# Nanobody recognition of ribosome-binding factor A

The target, ribosome-binding factor A from the FCB group of bacteria: MPGCISSTTKWKYTEGQVASPQRISRVRGQLLRELTDIVGRMKDPRLQLVQVVDVELSADMSYATIFVSTLGDADDKKQALQGMQRGLGFIRREIAQRMRLRYAPQLRIAYDDTSERAARLTALIDSLGGTQHG

The starting nanobody: QVQLQESGGGLVQPGGSLRLSCAASGFPGEIFNMSWVRQAPGEGREWVSAILLDTGRPYYADSVKGRFTIARDNVKNTLYLLMDSLKSDDTAVYYCARKVDTGDPYVGDRIWGQGTQVTVSS

In silico complex, binder last:
Amino acid sequence: MPGCISSTTKWKYTEGQVASPQRISRVRGQLLRELTDIVGRMKDPRLQLVQVVDVELSADMSYATIFVSTLGDADDKKQALQGMQRGLGFIRREIAQRMRLRYAPQLRIAYDDTSERAARLTALIDSLGGTQHG
Amino acid sequence: QVQLQESGGGLVQPGGSLRLSCAASGFPGEIFNMSWVRQAPGEGREWVSAILLDTGRPYYADSVKGRFTIARDNVKNTLYLLMDSLKSDDTAVYYCARKVDTGDPYVGDRIWGQGTQVTVSS
């Protein structure tokens, strides 16, 4: 059977440079929408002041960095970061289920309180239609 | 289910004051937070203020600190936003929101009102 590929070669199918950048952009967009909804609904008291602002996805889609913003002082921001970090396991499981990903990216949290990123979050919320989900 | 209705918006001159109200009806359970968010014409939504129900502690965006006050009346089940020293930059539709318990162990529900217009213009 010449030309058989092993079970470890599936990454080679994603080496198409044109398709990979476009696929990364599409997955990033969906990931941002799903993260915004997941975090916006979580019960953890420390997450009540947290908003997802942006997400960056690594080129091989193995890592995603979640950029968050929050209200409050330095102590409140520390609590928010702790709450996000404690919730990452739940968030990752939700992402895998909602997006039907075989390999959900590892998630990292970065704090971003710039008005530019806050403006991007607001535009994303509007693109979700502004309706509540039950 | 909880339904939210904002009121108290209107036209006001710069330096003026308004009190926004957000009445809630229908009640499913525990409330985690209450907040005000605004959206200016041609712009996205901006988080203005929030109150956490476990501590009762208020929080404000830097753009409104010292001018706006968030308050809650538990008896009337009503959230307020007292706005003083209004500026043209405060012109927006103001929405109230709540995060409430629905019985799910990990997630609640995020409920929005329909909004009330605030216009600050000379």
């Amino acid at each position: 059977m010449p030309g058989c590929i092993s079970s470890t070669t599936k990454w080679k199918y994603t080496e198409g440079q044109v398709a990979s950048p476009q696929r990364i952009s599409r997955v990033r967009g969906q990931l941002l929408r799903e993260l915004t909804d997941i975090v916006g609904r979580m019960k953890d008291p420390r997450l009540q002041l947290v908003q997802v602002v942006d997400v960056e996805l690594s080129a091989d889609m193995s890592y995603a960095t979640i950029f968050v913003s929050t209200l409050g002082d330095a102590d409140d921001k520390k609590q928010a970061l702790q709450g996000m970090q404690r919730g990452l396991g739940f968030i990752r499981r939700e992402i895998a289920q909602r997006m039907r990903l075989r390999y959900a990216p590892q998630l990292r949290i970065a704090y971003d309180d710039t008005s530019e990123r806050a403006a991007r979050l607001t535009a994303l919320i509007d693109s979700l239609g502004g309706t509540q989900h039950g | 289910q909880v339904q939210l209705q904002e009121s108290g918006g209107g036209l006001v001159q710069p330096g003026g004051s308004l009190r926004l109200s957000c009445a809630a009806s229908g009640f499913p359970g525990e409330i985690f937070n209450m907040s005000w968010v605004r959206q200016a014409p041609g712009e996205g939504r901006e988080w203005v203020s929030a109150i956490l129900l476990d501590t009762g502690r208020p929080y404000y965006a830097d753009s409104v600190k010292g001018r706006f006050t968030i308050a809650r009346d538990n008896v009337k089940n009503t959230l307020y936003l007292l706005m003083d020293s209004l500026k043209s930059d405060d012109t927006a539709v103001y929405y109230c929101a709540r995060k409430v318990d629905t019985g799910d162990p990990y997630v609640g529900d995020r409920i929005w009102g329909q909004g009330t217009q605030v216009t600050v213009s000379s």

The site has two patches. In one, target residues Gly40 to Lys43 pass from helix into loop beside Phe90, and meet the binder's CDR3. In the other, target Leu49, Leu71 and Gly72 meet CDR2 and the framework.

All structures and outcomes here reflect computational prediction, not laboratory measurement. Numbering is sequential along each chain.

## 1. Glycine in place of Asp104

Binder Asp104, in CDR3, hydrogen-bonds through its backbone to target Lys43. As a result of the change, predicted affinity is lost. The mutant has no dependable placement; glycine may leave the loop too flexible.

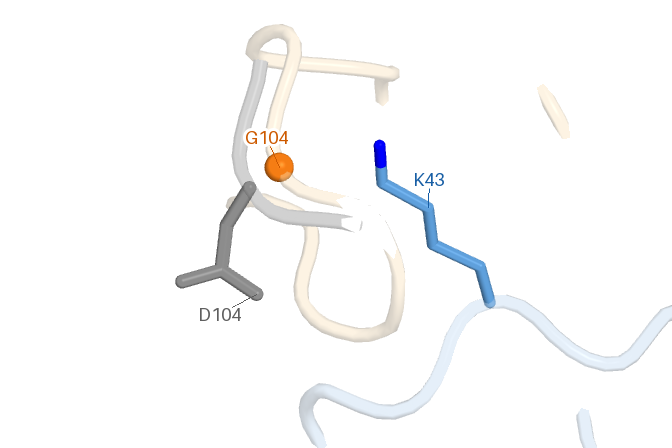
Glycine (orange) in place of Asp104 (gray), with target Lys43 (blue). Throughout, dashed lines are the polar contacts of just the one model drawn; the description keeps to bonds found in a majority of the models.

## 2. Arginine in place of Tyr59

Binder Tyr59, in CDR2, rests against target Leu49, Leu71 and Gly72. The mutant is predicted to engage the target less strongly than the current lead, still the starting design. Its position is uncertain, but a charged side chain probably suits this nonpolar patch poorly.

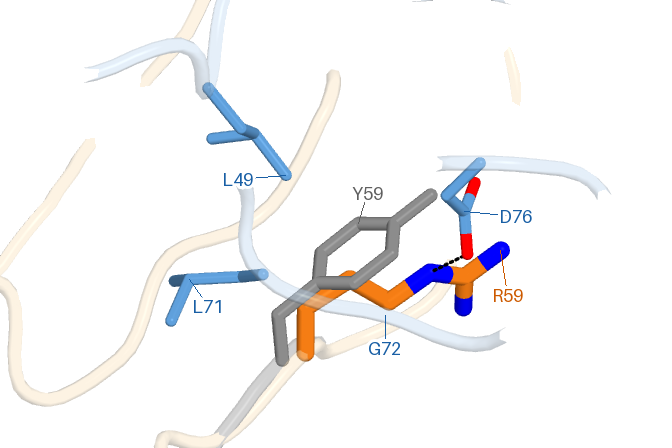
Arginine in place of Tyr59, with target Leu49, Leu71, Gly72 and Asp76.

## 3. Glutamate in place of Gly108

Binder Gly108, in CDR3, hydrogen-bonds backbone to backbone with target Arg41. Relative to the current lead, the change weakens the modelled association. No reliable contacts emerge. Despite the basic residues nearby, a carboxylate may be hard to accommodate where the main chains meet.

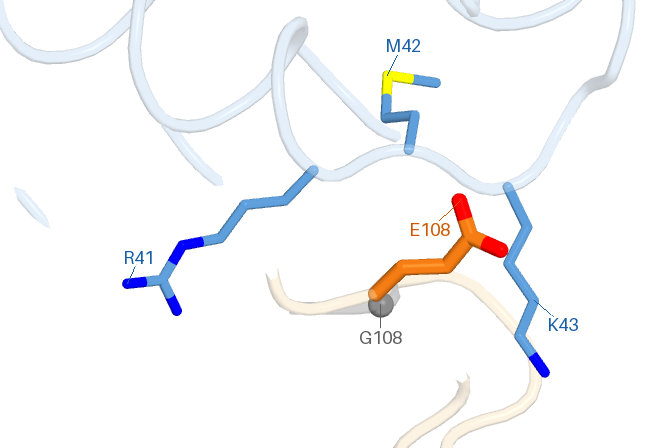
Glutamate in place of Gly108, with target Arg41, Met42 and Lys43.

## 4. Changes at 32, 101, 106 and 111

The binder takes tryptophan in place of Phe32, glutamine in place of both Asp101 and Tyr106, and leucine in place of Ile111. Target Lys43 touches Phe32, forms a salt bridge with Asp101 and pairs backbones with Tyr106, which also meets target Phe90. Ile111 has no steady contact.

Predicted binding is greatly diminished, and the interface is unresolved. Losing the charge pair and the aromatic contact could explain this, though neither is isolated.

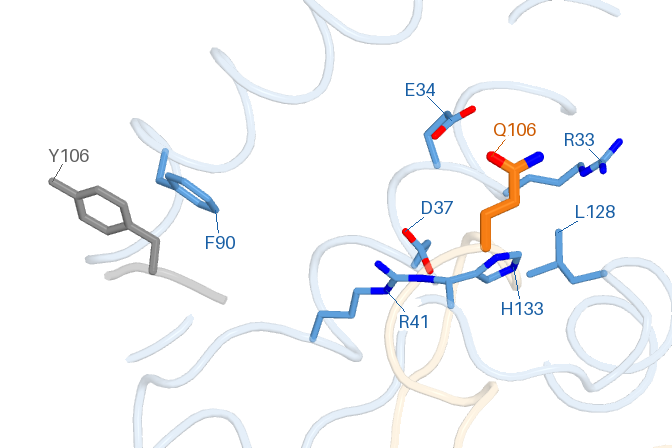
Glutamine in place of Tyr106, overlaid on the earlier pose, with target Asp37, Arg41 and Phe90.

## 5. Leucine in place of Val107

Binder Val107, in CDR3, nestles among target Arg41, Met42 and Phe90. After the change, the binder shows a large gain in predicted affinity and becomes the current lead. Leucine touches the same residues, so its extra carbon probably fills this hydrophobic recess more completely.

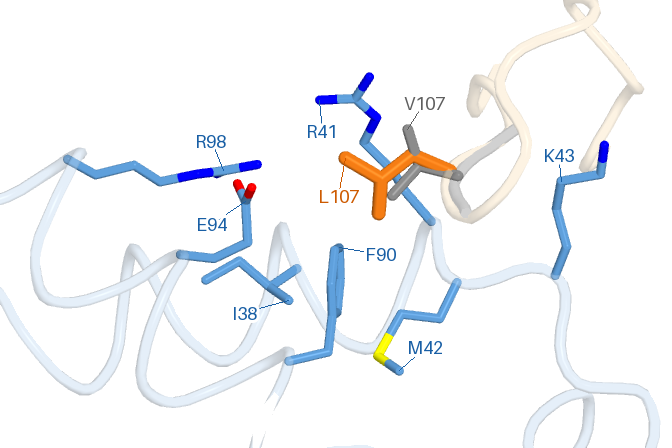
Leucine in place of Val107, with target Arg41, Met42 and Phe90.

## 6. Aspartate in place of Leu107

Binder Leu107 occupies that same recess. As a result of the change, much predicted affinity is lost, and no clear binding mode remains. Aspartate roughly resembles leucine in shape, which points to the cost of burying a charge.

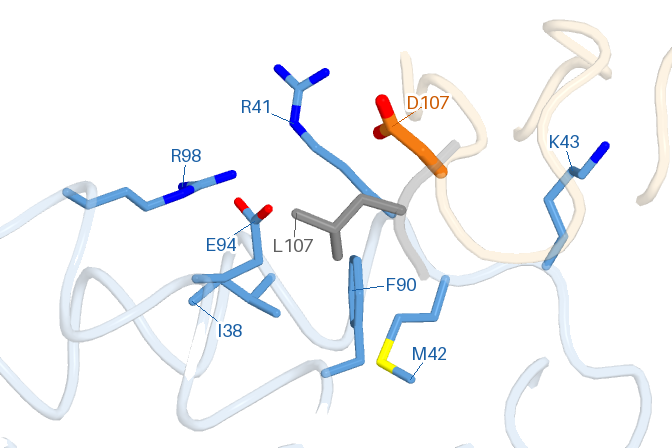
Aspartate in place of Leu107, with target Arg41, Met42 and Phe90.

## 7. Changes at 52, 57, 59 and 108

The binder takes glutamine in place of Leu52, methionine in place of Arg57, proline in place of Tyr59 and arginine in place of Gly108. Leu52 and Tyr59 cover target Leu49, Arg57 forms salt bridges with target Asp73 and Asp76, and Gly108 bonds to target Arg41.

The mutant is predicted to engage the target far less strongly than the current lead, and cannot be placed reliably. Lost CDR2 contacts and repulsion near target Arg41 may both contribute.

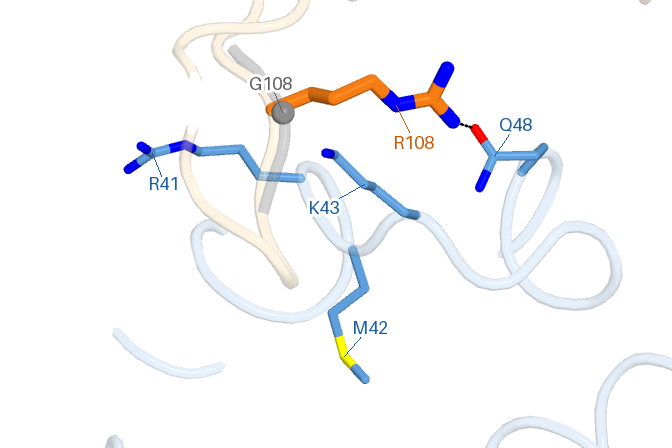
Arginine in place of Gly108, with target Arg41, Lys43 and Gln48.

## 8. Changes at 107 and 108

CDR3 takes phenylalanine in place of Leu107, in the recess, and glutamine in place of Gly108, which bonds to target Arg41. Relative to the current lead, the pair leaves the modelled association about the same and is not kept.

Phenylalanine additionally reaches target Ile38 and Glu94, while glutamine retains the backbone bonds and touches target Lys43. Binder Phe32 and Lys99 lose contacts, perhaps offsetting these additions.

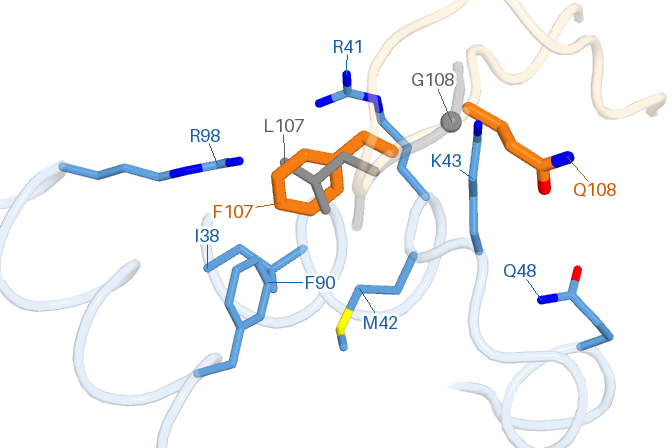
Phenylalanine and glutamine in place of Leu107 and Gly108, with target Ile38, Arg41, Lys43 and Phe90.

## 9. Changes at 52, 106, 107 and 110

The binder takes isoleucine in place of Leu52, phenylalanine in place of Tyr106, glutamate in place of Leu107 and tryptophan in place of Arg110. Leu52 touches target Leu49, Tyr106 and Leu107 share target Phe90, and Arg110 only grazes target Gly40 and Arg41.

Predicted binding is greatly diminished, leaving no trustworthy interface. Glutamate is a plausible cause, by analogy with aspartate at 107, but the other changes may contribute.

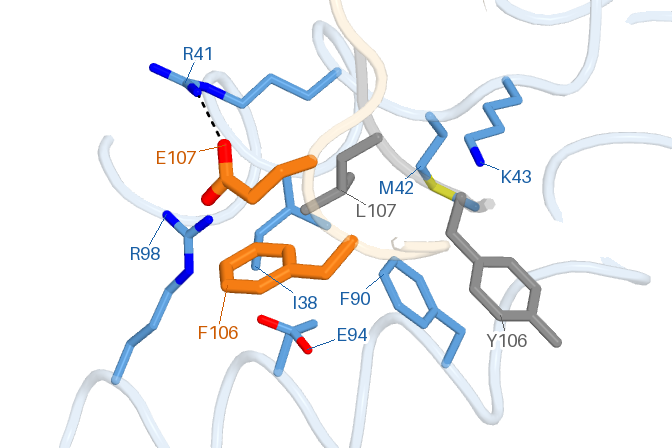
Glutamate and phenylalanine in place of Leu107 and Tyr106, with target Arg41, Met42 and Phe90.

## 10. Phenylalanine in place of Tyr59

Binder Tyr59 still lies against target Leu49, Leu71 and Gly72. After the change, the binder shows near parity in predicted affinity with the current lead, which stays. The ring keeps these contacts, and binder Leu52 now also touches target Gln48. The hydroxyl appears dispensable.

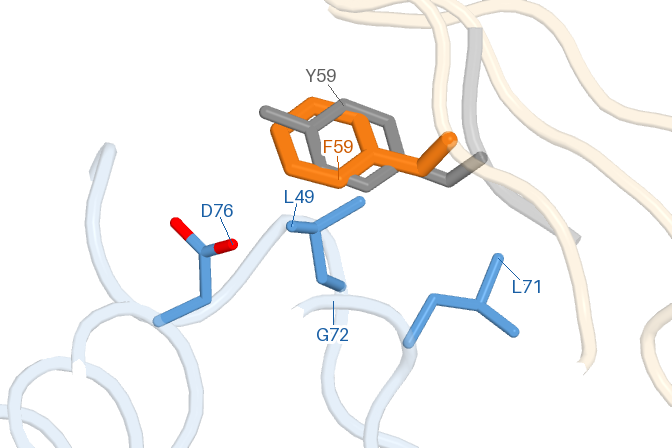
Phenylalanine in place of Tyr59, with target Leu49, Leu71 and Gly72.

## 11. Changes at 32, 50, 104 and 107

The binder takes methionine in place of Phe32, valine in place of Ala50, lysine in place of Asp104 and isoleucine in place of Leu107. Phe32 and Asp104 contact target Lys43, Ala50 brushes target Leu49 and Leu71, and Leu107 fills the recess.

Predicted affinity is neither appreciably gained nor lost, and the current lead stays. Each position keeps its partners, with Val50 making fuller contact. Binder Asp109 gains a salt bridge to target Arg41, while binder Arg57 loses its own bridges. Lys104 retains the backbone bond, suggesting that negative charge is unnecessary there.

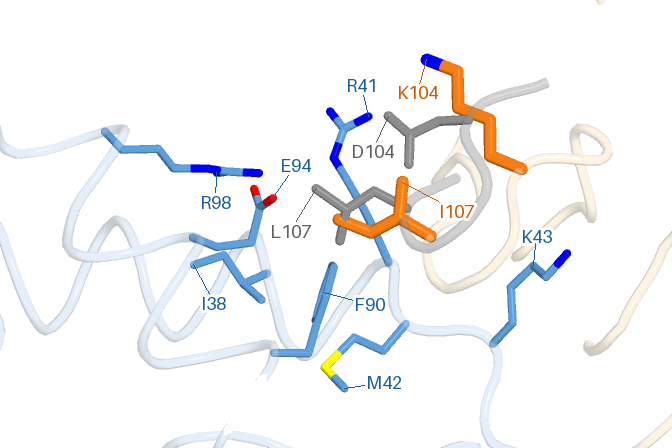
Isoleucine and lysine in place of Leu107 and Asp104, with target Met42, Lys43 and Phe90.

## 12. Changes at 34 and 110

The binder takes leucine in place of Met34, a CDR1 residue without steady target contact, and tryptophan in place of Arg110, which skims target Gly40 and Arg41. The mutant is predicted to engage the target more strongly than the current lead, and replaces it.

Trp110 hydrogen-bonds to the backbone of target Gly40. Target Gln48 gains contact with binder Leu52 but loses a hydrogen bond to binder Asn33. Tryptophan offers the more direct explanation, although Leu34 could act through the fold.

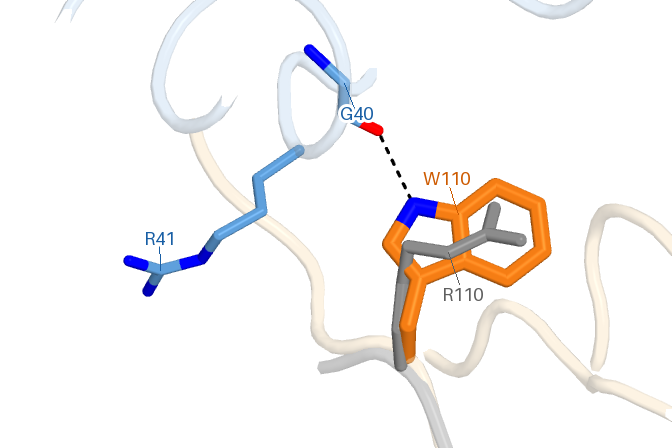
Tryptophan in place of Arg110, with the earlier binder overlaid on the mutant's pose beside target Gly40 and Arg41.

## 13. Changes at 52, 101, 107 and 108

The binder takes isoleucine in place of both Leu52 and Leu107, tyrosine in place of Asp101 and leucine in place of Gly108. Leu52 touches target Gln48 and Leu49, Asp101 pairs with target Lys43, and Leu107 and Gly108 meet target Arg41.

Relative to the current lead, these changes sharply weaken the modelled association. The geometry is uncertain, but a lost salt bridge and crowding at 108 are possible causes.

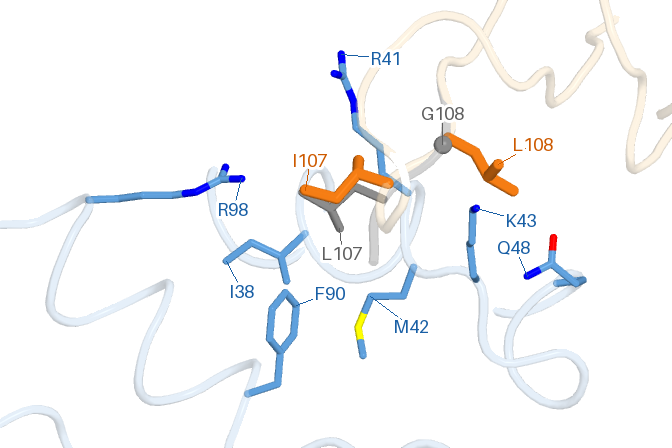
Isoleucine and leucine in place of Leu107 and Gly108, with target Arg41, Met42 and Phe90.

## 14. Changes at 32, 34, 54 and 99

The binder takes leucine in place of both Phe32 and Lys99, methionine in place of Leu34 and serine in place of Asp54. Phe32 touches target Lys43. Lys99 lies against target Arg41 and hydrogen-bonds to the target's Gln48 and its backbone at Gly40 and Met42. Leu34 and Asp54 lack steady contacts.

Predicted binding is enhanced, and this mutant becomes the current lead. Leu32 still touches target Lys43, while Leu99 simply rests against target Gln48. Binder Ser54 and Leu52 reach target Pro45, binder Tyr59 meets target Asp76, and binder Tyr60 pairs backbones with target Gly72. Lysine's hydrogen bonds may not have repaid the cost of stripping water from its charge, though no change is isolated.

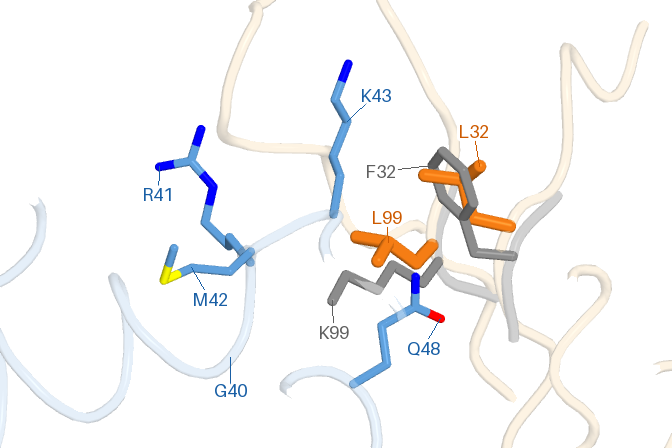
Leucine in place of both Lys99 and Phe32, with target Gly40, Lys43 and Gln48.

## 15. Changes at 31, 58, 99 and 101

The binder takes threonine in place of both Ile31 and Pro58, glycine in place of Leu99 and isoleucine in place of Asp101. The first two lack steady contacts; Leu99 touches target Gln48, and Asp101 pairs with target Lys43.

After these changes, the binder shows a large loss in predicted affinity relative to the current lead, with no well-defined interface. A cavity at 99 and the missing salt bridge are likely contributors.

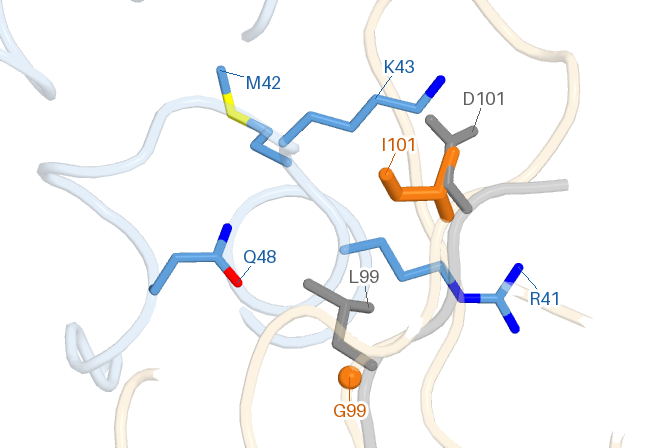
Glycine and isoleucine in place of Leu99 and Asp101, with target Lys43 and Gln48.

## What the target wants

Mutant 14 ranks highest, with predicted binding far better than at the start. It carries Leu32, Ser54, Leu99, Leu107 and Trp110, with Met34 restored.

Its sequence: QVQLQESGGGLVQPGGSLRLSCAASGFPGEILNMSWVRQAPGEGREWVSAILLSTGRPYYADSVKGRFTIARDNVKNTLYLLMDSLKSDDTAVYYCARLVDTGDPYLGDWIWGQGTQVTVSS

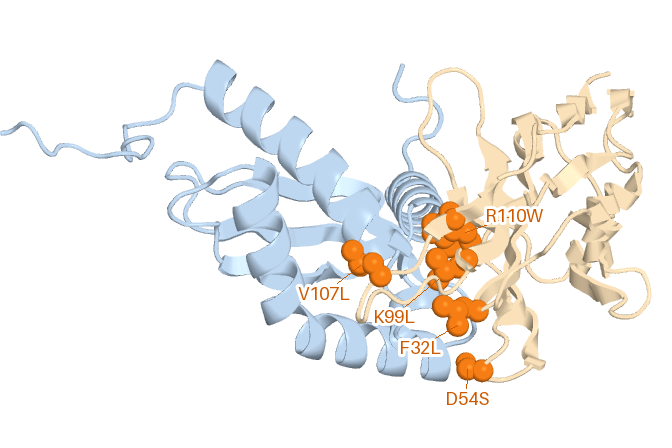
The final complex, with the target pale blue, the binder pale orange and side chains that differ from the start as orange spheres.

The predictions favor a CDR3 whose backbone, at 104, 106 and 108, hydrogen-bonds to target Arg41 and Lys43. The clearest preference is for a hydrophobic side chain at binder position 107: leucine far outranks valine, and phenylalanine or isoleucine can match it in some combinations. At 59, either tyrosine or phenylalanine suits the target's nonpolar patch.

Combined changes lend less direct support to binder Trp110, to Leu99 together with Leu32 and Ser54, and to keeping Leu52 against target Leu49 and Asp101 opposite target Lys43. The predictions disfavor acidic residues at binder positions 107 and 108, arginine at 59 and glycine at 104.